The site on this ComF family protein from Flammeovirga posed a problem of mixed chemistry. It consisted of a helix rich in leucine and phenylalanine, an adjoining loop bearing an aspartate, and a more polar patch of histidine, lysine and amide side chains. A binder had to cover the oily surface without leaving nearby charges buried and unpaired.

Target sequence: MQKLIKLLKTIFFSLFPDLCFHCNQMLNEGEEVLCFHCHSKLPVFDGCWVNAQNNIITQLFNHKVNLKYGLAFFYYENFGVTRSLIHHLKYKNQEVVGTWIVNHFGDLYNSAINDIDYIVPIPLHSKRKKERGYNQVDTFCTALSDKWNIPYIKENLIRKKYTNTQTKKTRMERVSNLKNVFDVKKQEVFSNKHILLVDDVLTTGSTLESAGYVLLDSGIKNLSILTIGIVV

The starting design was a helical minibinder of 77 residues: PTPEQDATAAFTAALKNLIRKGRITDEQFVRAFAMLLGFLAGGDPDELMRELGFERLPPELQRMFRWMARARREARQ

The predicted pose of the binder on its target:
Amino acid sequence: MQKLIKLLKTIFFSLFPDLCFHCNQMLNEGEEVLCFHCHSKLPVFDGCWVNAQNNIITQLFNHKVNLKYGLAFFYYENFGVTRSLIHHLKYKNQEVVGTWIVNHFGDLYNSAINDIDYIVPIPLHSKRKKERGYNQVDTFCTALSDKWNIPYIKENLIRKKYTNTQTKKTRMERVSNLKNVFDVKKQEVFSNKHILLVDDVLTTGSTLESAGYVLLDSGIKNLSILTIGIVV
Amino acid sequence: PTPEQDATAAFTAALKNLIRKGRITDEQFVRAFAMLLGFLAGGDPDELMRELGFERLPPELQRMFRWMARARREARQ
């Protein structure tokens, strides 16, 4: 029995070899997700971990939503390794990518960044969550929570439901262009807390800005952001 | 890659991880591998679930096999 199960496992791994998520080469022993070459090519955004309170991310949000910390793991480049990781996480349901990033780069988190109360993800739409059953950052946030010992709170920052037939916006709200698609279910949970808001890629920052306004209006003490990738 | 191919790759990756971490019994492995092979051979996902003990699989494999089943149903519409 033991020999048969061992044989079946050998056959399984032979039929479904591990491939590098970027270059598609077969992974050698000790490699996971990326080969060592592609791993070494990841463009780490070191600067924000040294100067979390004053960097290109915090400057992007100046005079919008003031951030205490602006953080990202990697630069996002067209056709680069970061893009490949995020693509597999986002569109190919490869949950291992989130854990892998935290296992290899989670030690960039240091004692100068020490007062975060909760990890909070950008939420999916309720219908999309049921249909897909997967938030692309969930495994990443869980791994962060475990490694940094910071509670991960999902489903308190949510997306509002709007229908074409239920217009609750006044004329004033439409004219002011209120883009507030987010809400906080239980404001007391986040009251006077430092929230680390997490998404996969920072581009223009408009999604994070909208969620940040809602969080700040709900009475949080401090807002910080973390993404896997940043587009510069 | 098709949505079905992506879902199948996710199931396969999860199964590999469970084997490597020692978080799957030999019985669960055999069931999961049989379900994967049956699916790849064109088997009906609902029938595979009933016949091979789907409810005995680790929850993450159950979730990913449901994605495989959904992807196949949507491709046939």

All structures and binding effects described here were computed, not measured. Mutations always refer to the binder, and each mutant was compared with the parent sequence, meaning the best design up to that point.

## Mutant 1

Leu15Lys/Leu36Lys/Arg70Trp replaced leucines that rested on target Phe12 and Phe16, respectively, and an arginine hydrogen-bonded to the backbone of target Glu131. Predicted affinity fell sharply, and no reliable binding mode emerged. The likely cost was placing charged lysines against aromatic rings that the leucines had shielded from water.

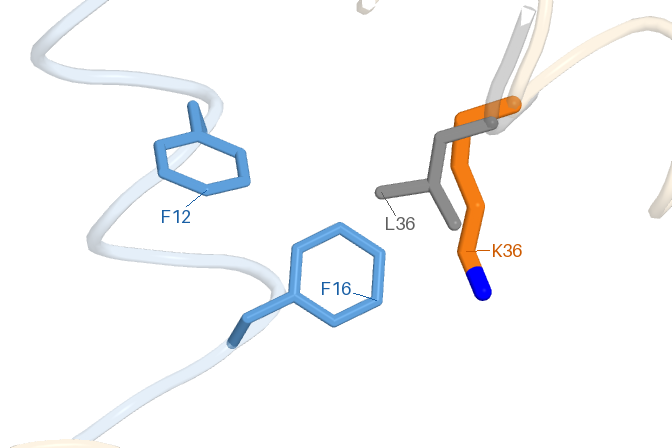
Leu36Lys is overlaid on the parent pose near target Phe12 and Phe16, with the old side chain gray, the new one orange and target residues blue. These views use one predicted model apiece and draw its polar contacts as dashes; some don't hold up in repeat predictions, and the text doesn't count them.

## Mutant 2

In Leu15Trp/Ile19Glu/Arg20Phe, the original leucine touched target Phe12, the isoleucine lay against target Lys9, Phe12 and Phe13, and the arginine paired with target Asp18. The calculation strongly disfavored this mutant and could not place it with confidence. A carboxylate among phenylalanines is expensive to desolvate, and the bulky indole may have added crowding.

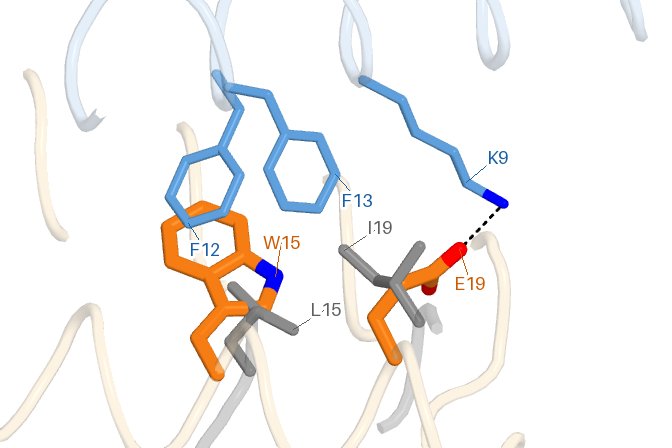
Ile19Glu and Leu15Trp are shown with target Lys9, Phe12 and Phe13.

## Mutant 3

Ala10Leu/Val30Ala/Phe33Asp changed two peripheral residues, Ala10 near target Lys92 to Gln94 and Val30 near target Ile5 and Leu8, along with a ring that sat on target Phe12 and Leu15. It was a far poorer predicted binder, with no dependable pose. The chief suspect was Asp33, a charge facing hydrocarbon.

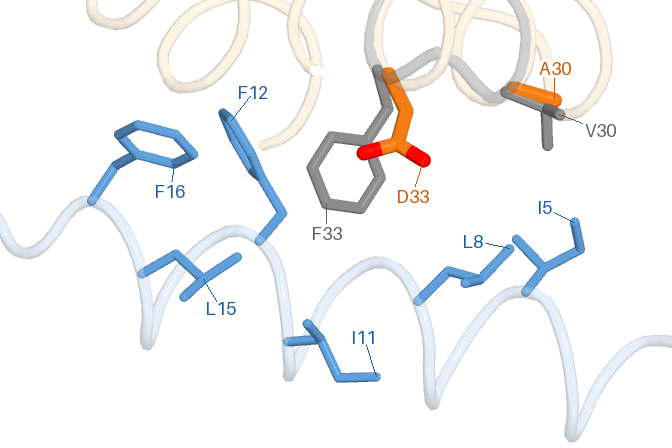
Phe33Asp and Val30Ala are superimposed on the parent pose beside target Ile5, Leu8, Phe12 and Leu15.

## Mutant 4

Ala10Leu/Asp26Glu/Phe33Leu revisited positions 10 and 33 and lengthened an aspartate that touched target Ile5 and formed a salt bridge with target Lys9. The combination was predicted to be neutral. Leu10 reached target Asn93 and Gln94, Glu26 kept Ile5 but lost the salt bridge, and Leu33 held only Phe12. Gains and losses may have cancelled, but position 33 apparently did not require a ring.

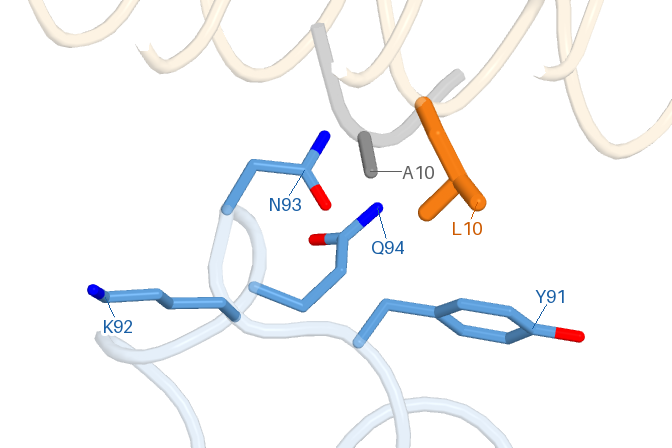
Ala10Leu is shown beside target Tyr91, Lys92, Asn93 and Gln94.

## Mutant 5

Lys16Arg/Phe33Val/Arg70Ile altered the contacts with target Phe12, Leu15 and Glu131, as well as a particularly well-connected lysine. Binder Lys16 lay across target Phe12, Phe13 and Phe16, hydrogen-bonded to the backbone of Phe16 and Pro17, and paired with Asp18. Predicted affinity was essentially unchanged. Arg16 preserved the salt bridge and the hydrogen bond to Phe16, probably because it too carries a cation on a long stalk. Val33 only grazed Phe12 and Ile70 made no hydrogen bond, at little apparent cost.

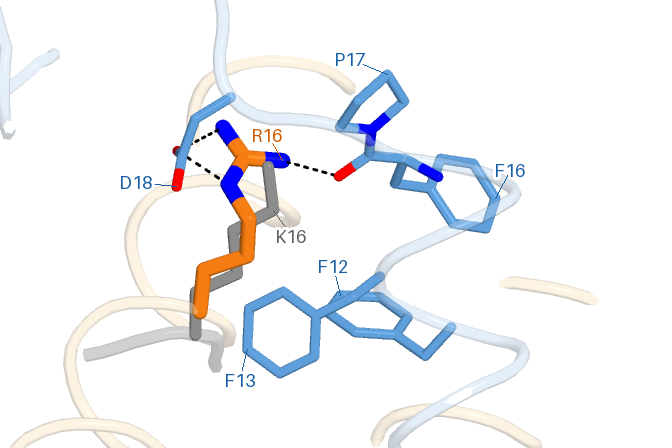
Lys16Arg is drawn with target Phe12, Phe13, Phe16, Pro17 and Asp18.

## Mutant 6

Ile19Ala/Val30Ile/Leu36Phe shortened the residue spanning target Lys9, Phe12 and Phe13, and enlarged those near target Ile5 and on target Phe16. These mutations were predicted to destabilize the complex. Ile30 now met Ile5 and Phe36 stayed on Phe16, but Ala19 retained only Phe13. The space left at position 19 was the most plausible cause, although Phe36 could have contributed.

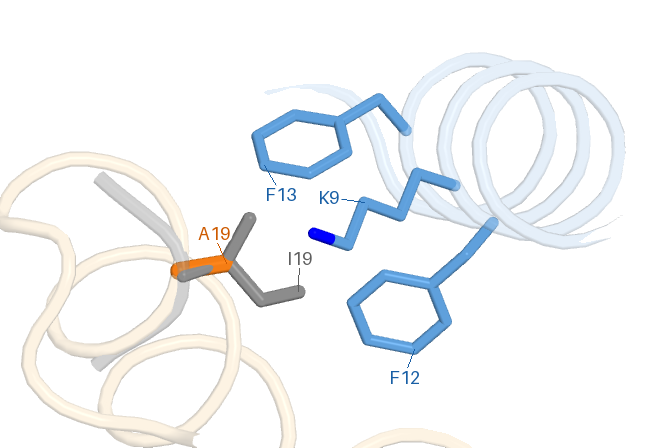
Ile19Ala is shown with target Lys9, Phe12 and Phe13.

## Mutant 7

Ile19Phe/Phe33Val/Trp67Ala changed two residues in contact with target Phe12 and removed an indole resting on target Asn93. Predicted affinity fell. The binder shifted: Phe19 touched Lys9 and Phe13 but not Phe12, Val33 touched Phe12, and Ala67 had no lasting partner. Elsewhere, binder Val30 replaced Phe29 on target Leu8, and binder Asp6 left target Lys92. The ring may have fitted less well than branched isoleucine, though the loss of Trp67 could also explain the result.

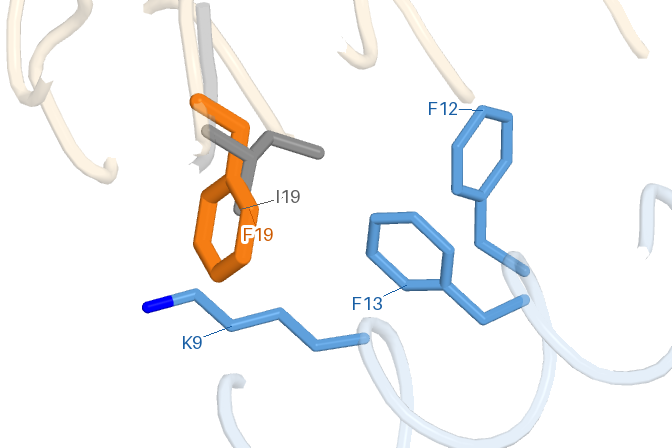
Ile19Phe is shown with target Lys9, Phe12 and Phe13.

## Mutant 8

Arg20Met/Val30Ile/Arg63Gly replaced arginines paired with target Asp18 and Glu95, respectively, and enlarged the valine near target Ile5. The mutant was about as good a predicted binder as the parent sequence. Met20 just brushed target Phe13, Ile30 met Ile5, Gly63 made no stable contact, and binder Asp6 lost target Lys92. The two salt bridges were probably worth little, as is common when ion pairs compete with water.

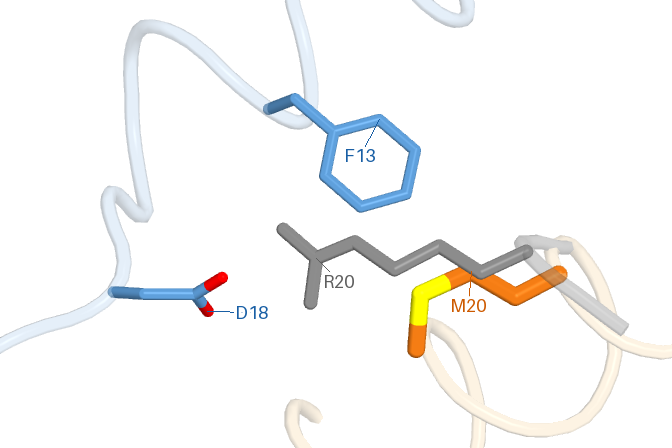
Arg20Met appears with target Phe13 and Asp18.

## Mutant 9

Lys16Arg/Arg20Gln/Phe33Arg changed both partners of target Asp18 and the ring on target Phe12 and Leu15. The set was predicted to be severely deleterious, leaving the pose uncertain. Arg16 and the loss of Arg20 had each been tolerated before, which pointed to Arg33. That position seemed to accept smaller hydrophobic residues but neither sign of charge.

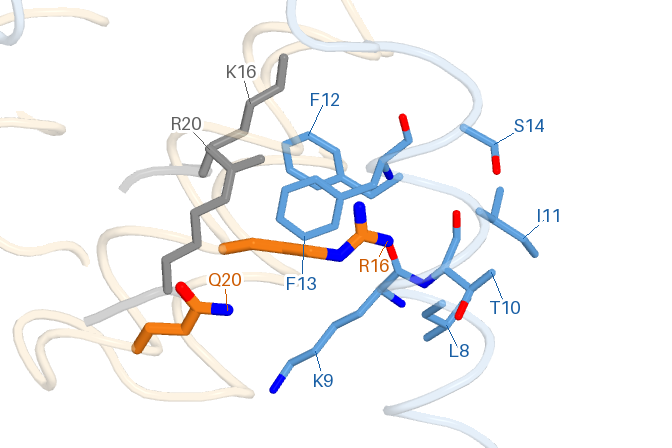
Lys16Arg and Arg20Gln are laid onto the parent pose beside the target stretch from Leu8 to Ser14.

## Mutant 10

Ala9Phe/Leu15Phe/Gly43Val enlarged an alanine that skimmed target Gln94, the leucine on target Phe12, and a loop glycine with no regular partner. The calculation favored this mutant, and it became the parent sequence. Phe9 nestled against target Phe21, His88, Lys92 and Gln94, while Phe15 stayed on Phe12 and Val43 made no persistent contact. Binder Asp6 gained target Tyr91, and binder Thr12 lost target Phe12. The new surface covered by Phe9 was the likeliest source of the gain, but no mutant isolated it.

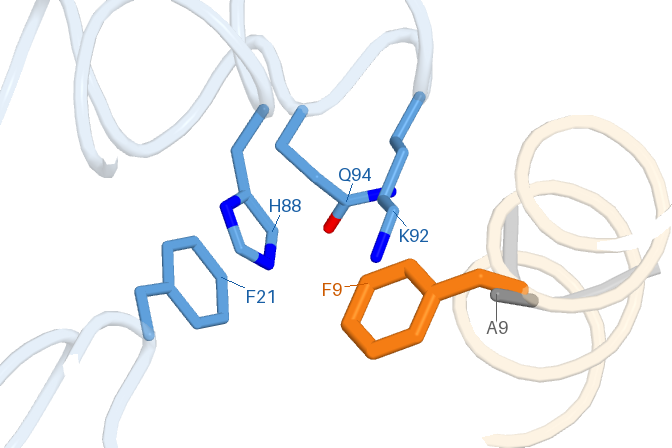
Ala9Phe is shown with target Phe21, His88, Lys92 and Gln94.

## Mutant 11

Pro1Glu/Asn17Arg/Glu74Asp replaced the N-terminal proline, which only brushed target His87, and two residues without consistent target contacts. Predicted affinity rose, and all three mutations were carried into the new parent sequence. Glu1 hydrogen-bonded to His87 and formed a salt bridge with target Lys92, suggesting that an acid suited this basic patch. Arg17 and Asp74 remained without partners, so contacts could not explain any part they played.

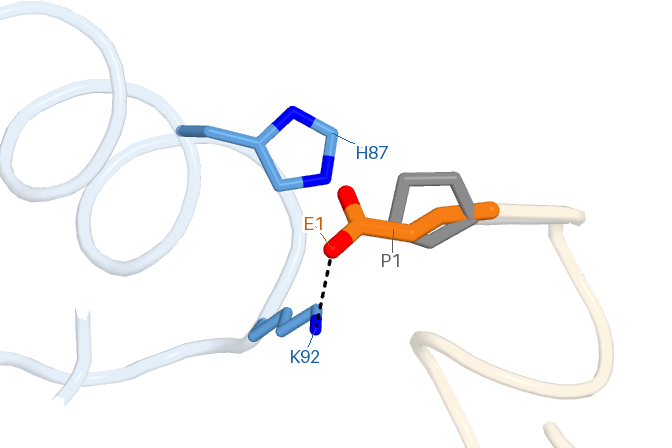
Pro1Glu is drawn with target His87 and Lys92.

## Mutant 12

Glu1Leu/Phe15Tyr/Asp26Leu removed the acids paired with target Lys92 and Lys9 and added a hydroxyl to the ring on target Phe12. It was predicted to destabilize the complex greatly, and no trustworthy pose remained. The Lys9 salt bridge had been dispensable in mutant 4, so the cause may have been a buried hydroxyl or the loss of both acids together.

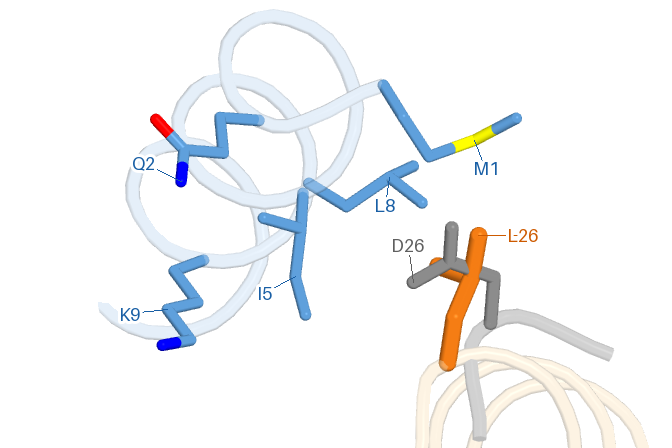
Asp26Leu is shown with target Met1, Gln2, Ile5, Leu8 and Lys9.

## Mutant 13

Phe9Trp/Lys16Ala/Phe29Ala enlarged the ring beside target Phe21 and His88, truncated the lysine reaching target Asp18, and removed a ring lying on target Leu8, Lys9 and Phe12. This was a much poorer predicted binder, and its placement was unresolved. The alanines probably stripped out central packing and hydrogen bonds, so Trp9 could not be judged separately.

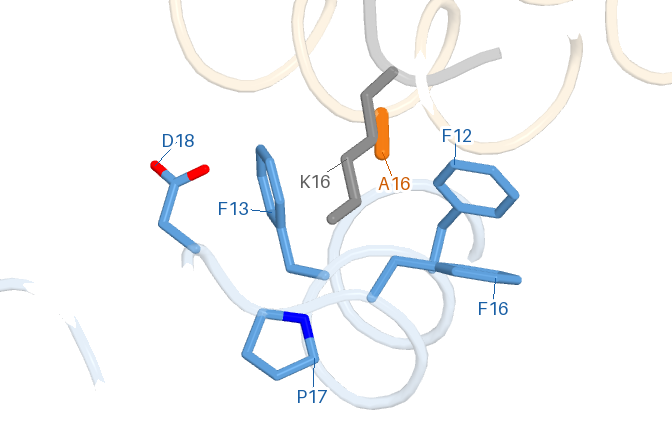
Lys16Ala is shown with target Phe12, Phe13, Phe16, Pro17 and Asp18.

## Mutant 14

Phe9Val/Phe15Tyr/Phe29Tyr changed the ring beside target Phe21 and His88 and two rings in contact with target Phe12. The calculation heavily disfavored it and gave no convincing arrangement. Both mutants carrying Tyr15 had fared badly, consistent with a hydroxyl lacking a partner there, although Tyr29 or the smaller Val9 could have been responsible here.

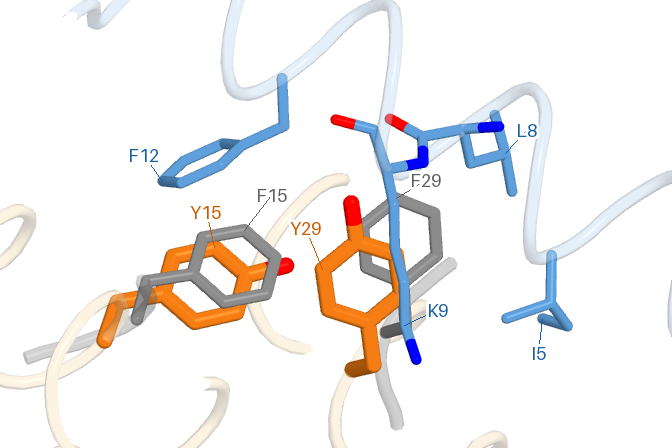
Phe29Tyr and Phe15Tyr appear with target Ile5, Leu8, Lys9 and Phe12.

## Mutant 15

Lys16Glu/Arg20Tyr/Leu40Asn replaced both cations paired with target Asp18, of which Arg20 now also touched target Phe13, and a leucine on target Phe16. Predicted affinity fell steeply, with no well-defined complex. Glu16 would be expected to repel Asp18 and could not donate hydrogen bonds to the target backbone, while Asn40 put a polar amide beside an aromatic ring.

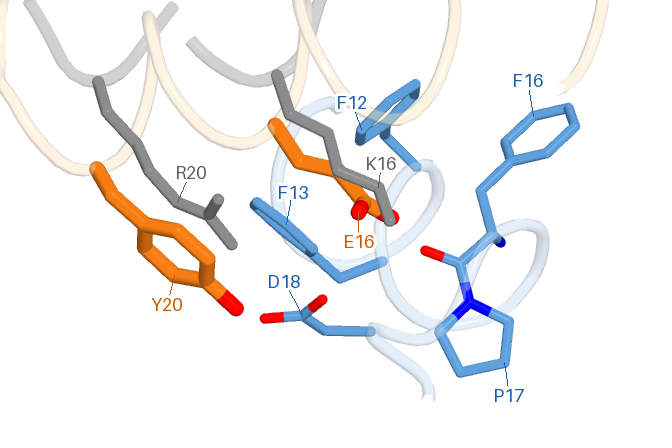
Lys16Glu and Arg20Tyr are drawn with target Phe12, Phe13, Phe16, Pro17 and Asp18.

## What this target wants

The best design was mutant 11, which carried Pro1Glu/Ala9Phe/Leu15Phe/Asn17Arg/Gly43Val/Glu74Asp. It was a far better predicted binder than the starting design, and its interface was modelled with confidence.

Final sequence: ETPEQDATFAFTAAFKRLIRKGRITDEQFVRAFAMLLGFLAGVDPDELMRELGFERLPPELQRMFRWMARARRDARQ

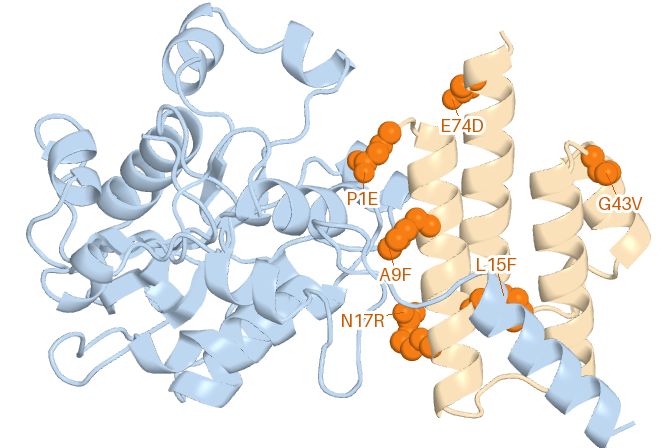
The final complex has the target in pale blue, the binder in pale orange and the side chains that differ from the start as orange spheres.

The predictions favored a nonpolar cover for target Phe12, Phe13 and Phe16, supplied by binder Phe15, Ile19, Phe29, Phe33, Leu36 and Leu40. Isoleucine appeared to fit best at position 19, whereas position 33 tolerated leucine or valine. At position 16 they favored a long cation able to reach target Asp18 and the neighboring backbone. On the polar patch, the preferred designs had phenylalanine at position 9, against target Phe21 and His88, and acids at positions 1 and 6, facing target His87 and Lys92. Binder Arg20, Arg63 and Arg70 seemed replaceable.

Because mutations came in groups, these assignments remained inferences. The predictions argued against charged or polar groups in the nonpolar cover, tyrosine or tryptophan at position 15, alanine at positions 19 and 29, and loss of the positive charge at position 16.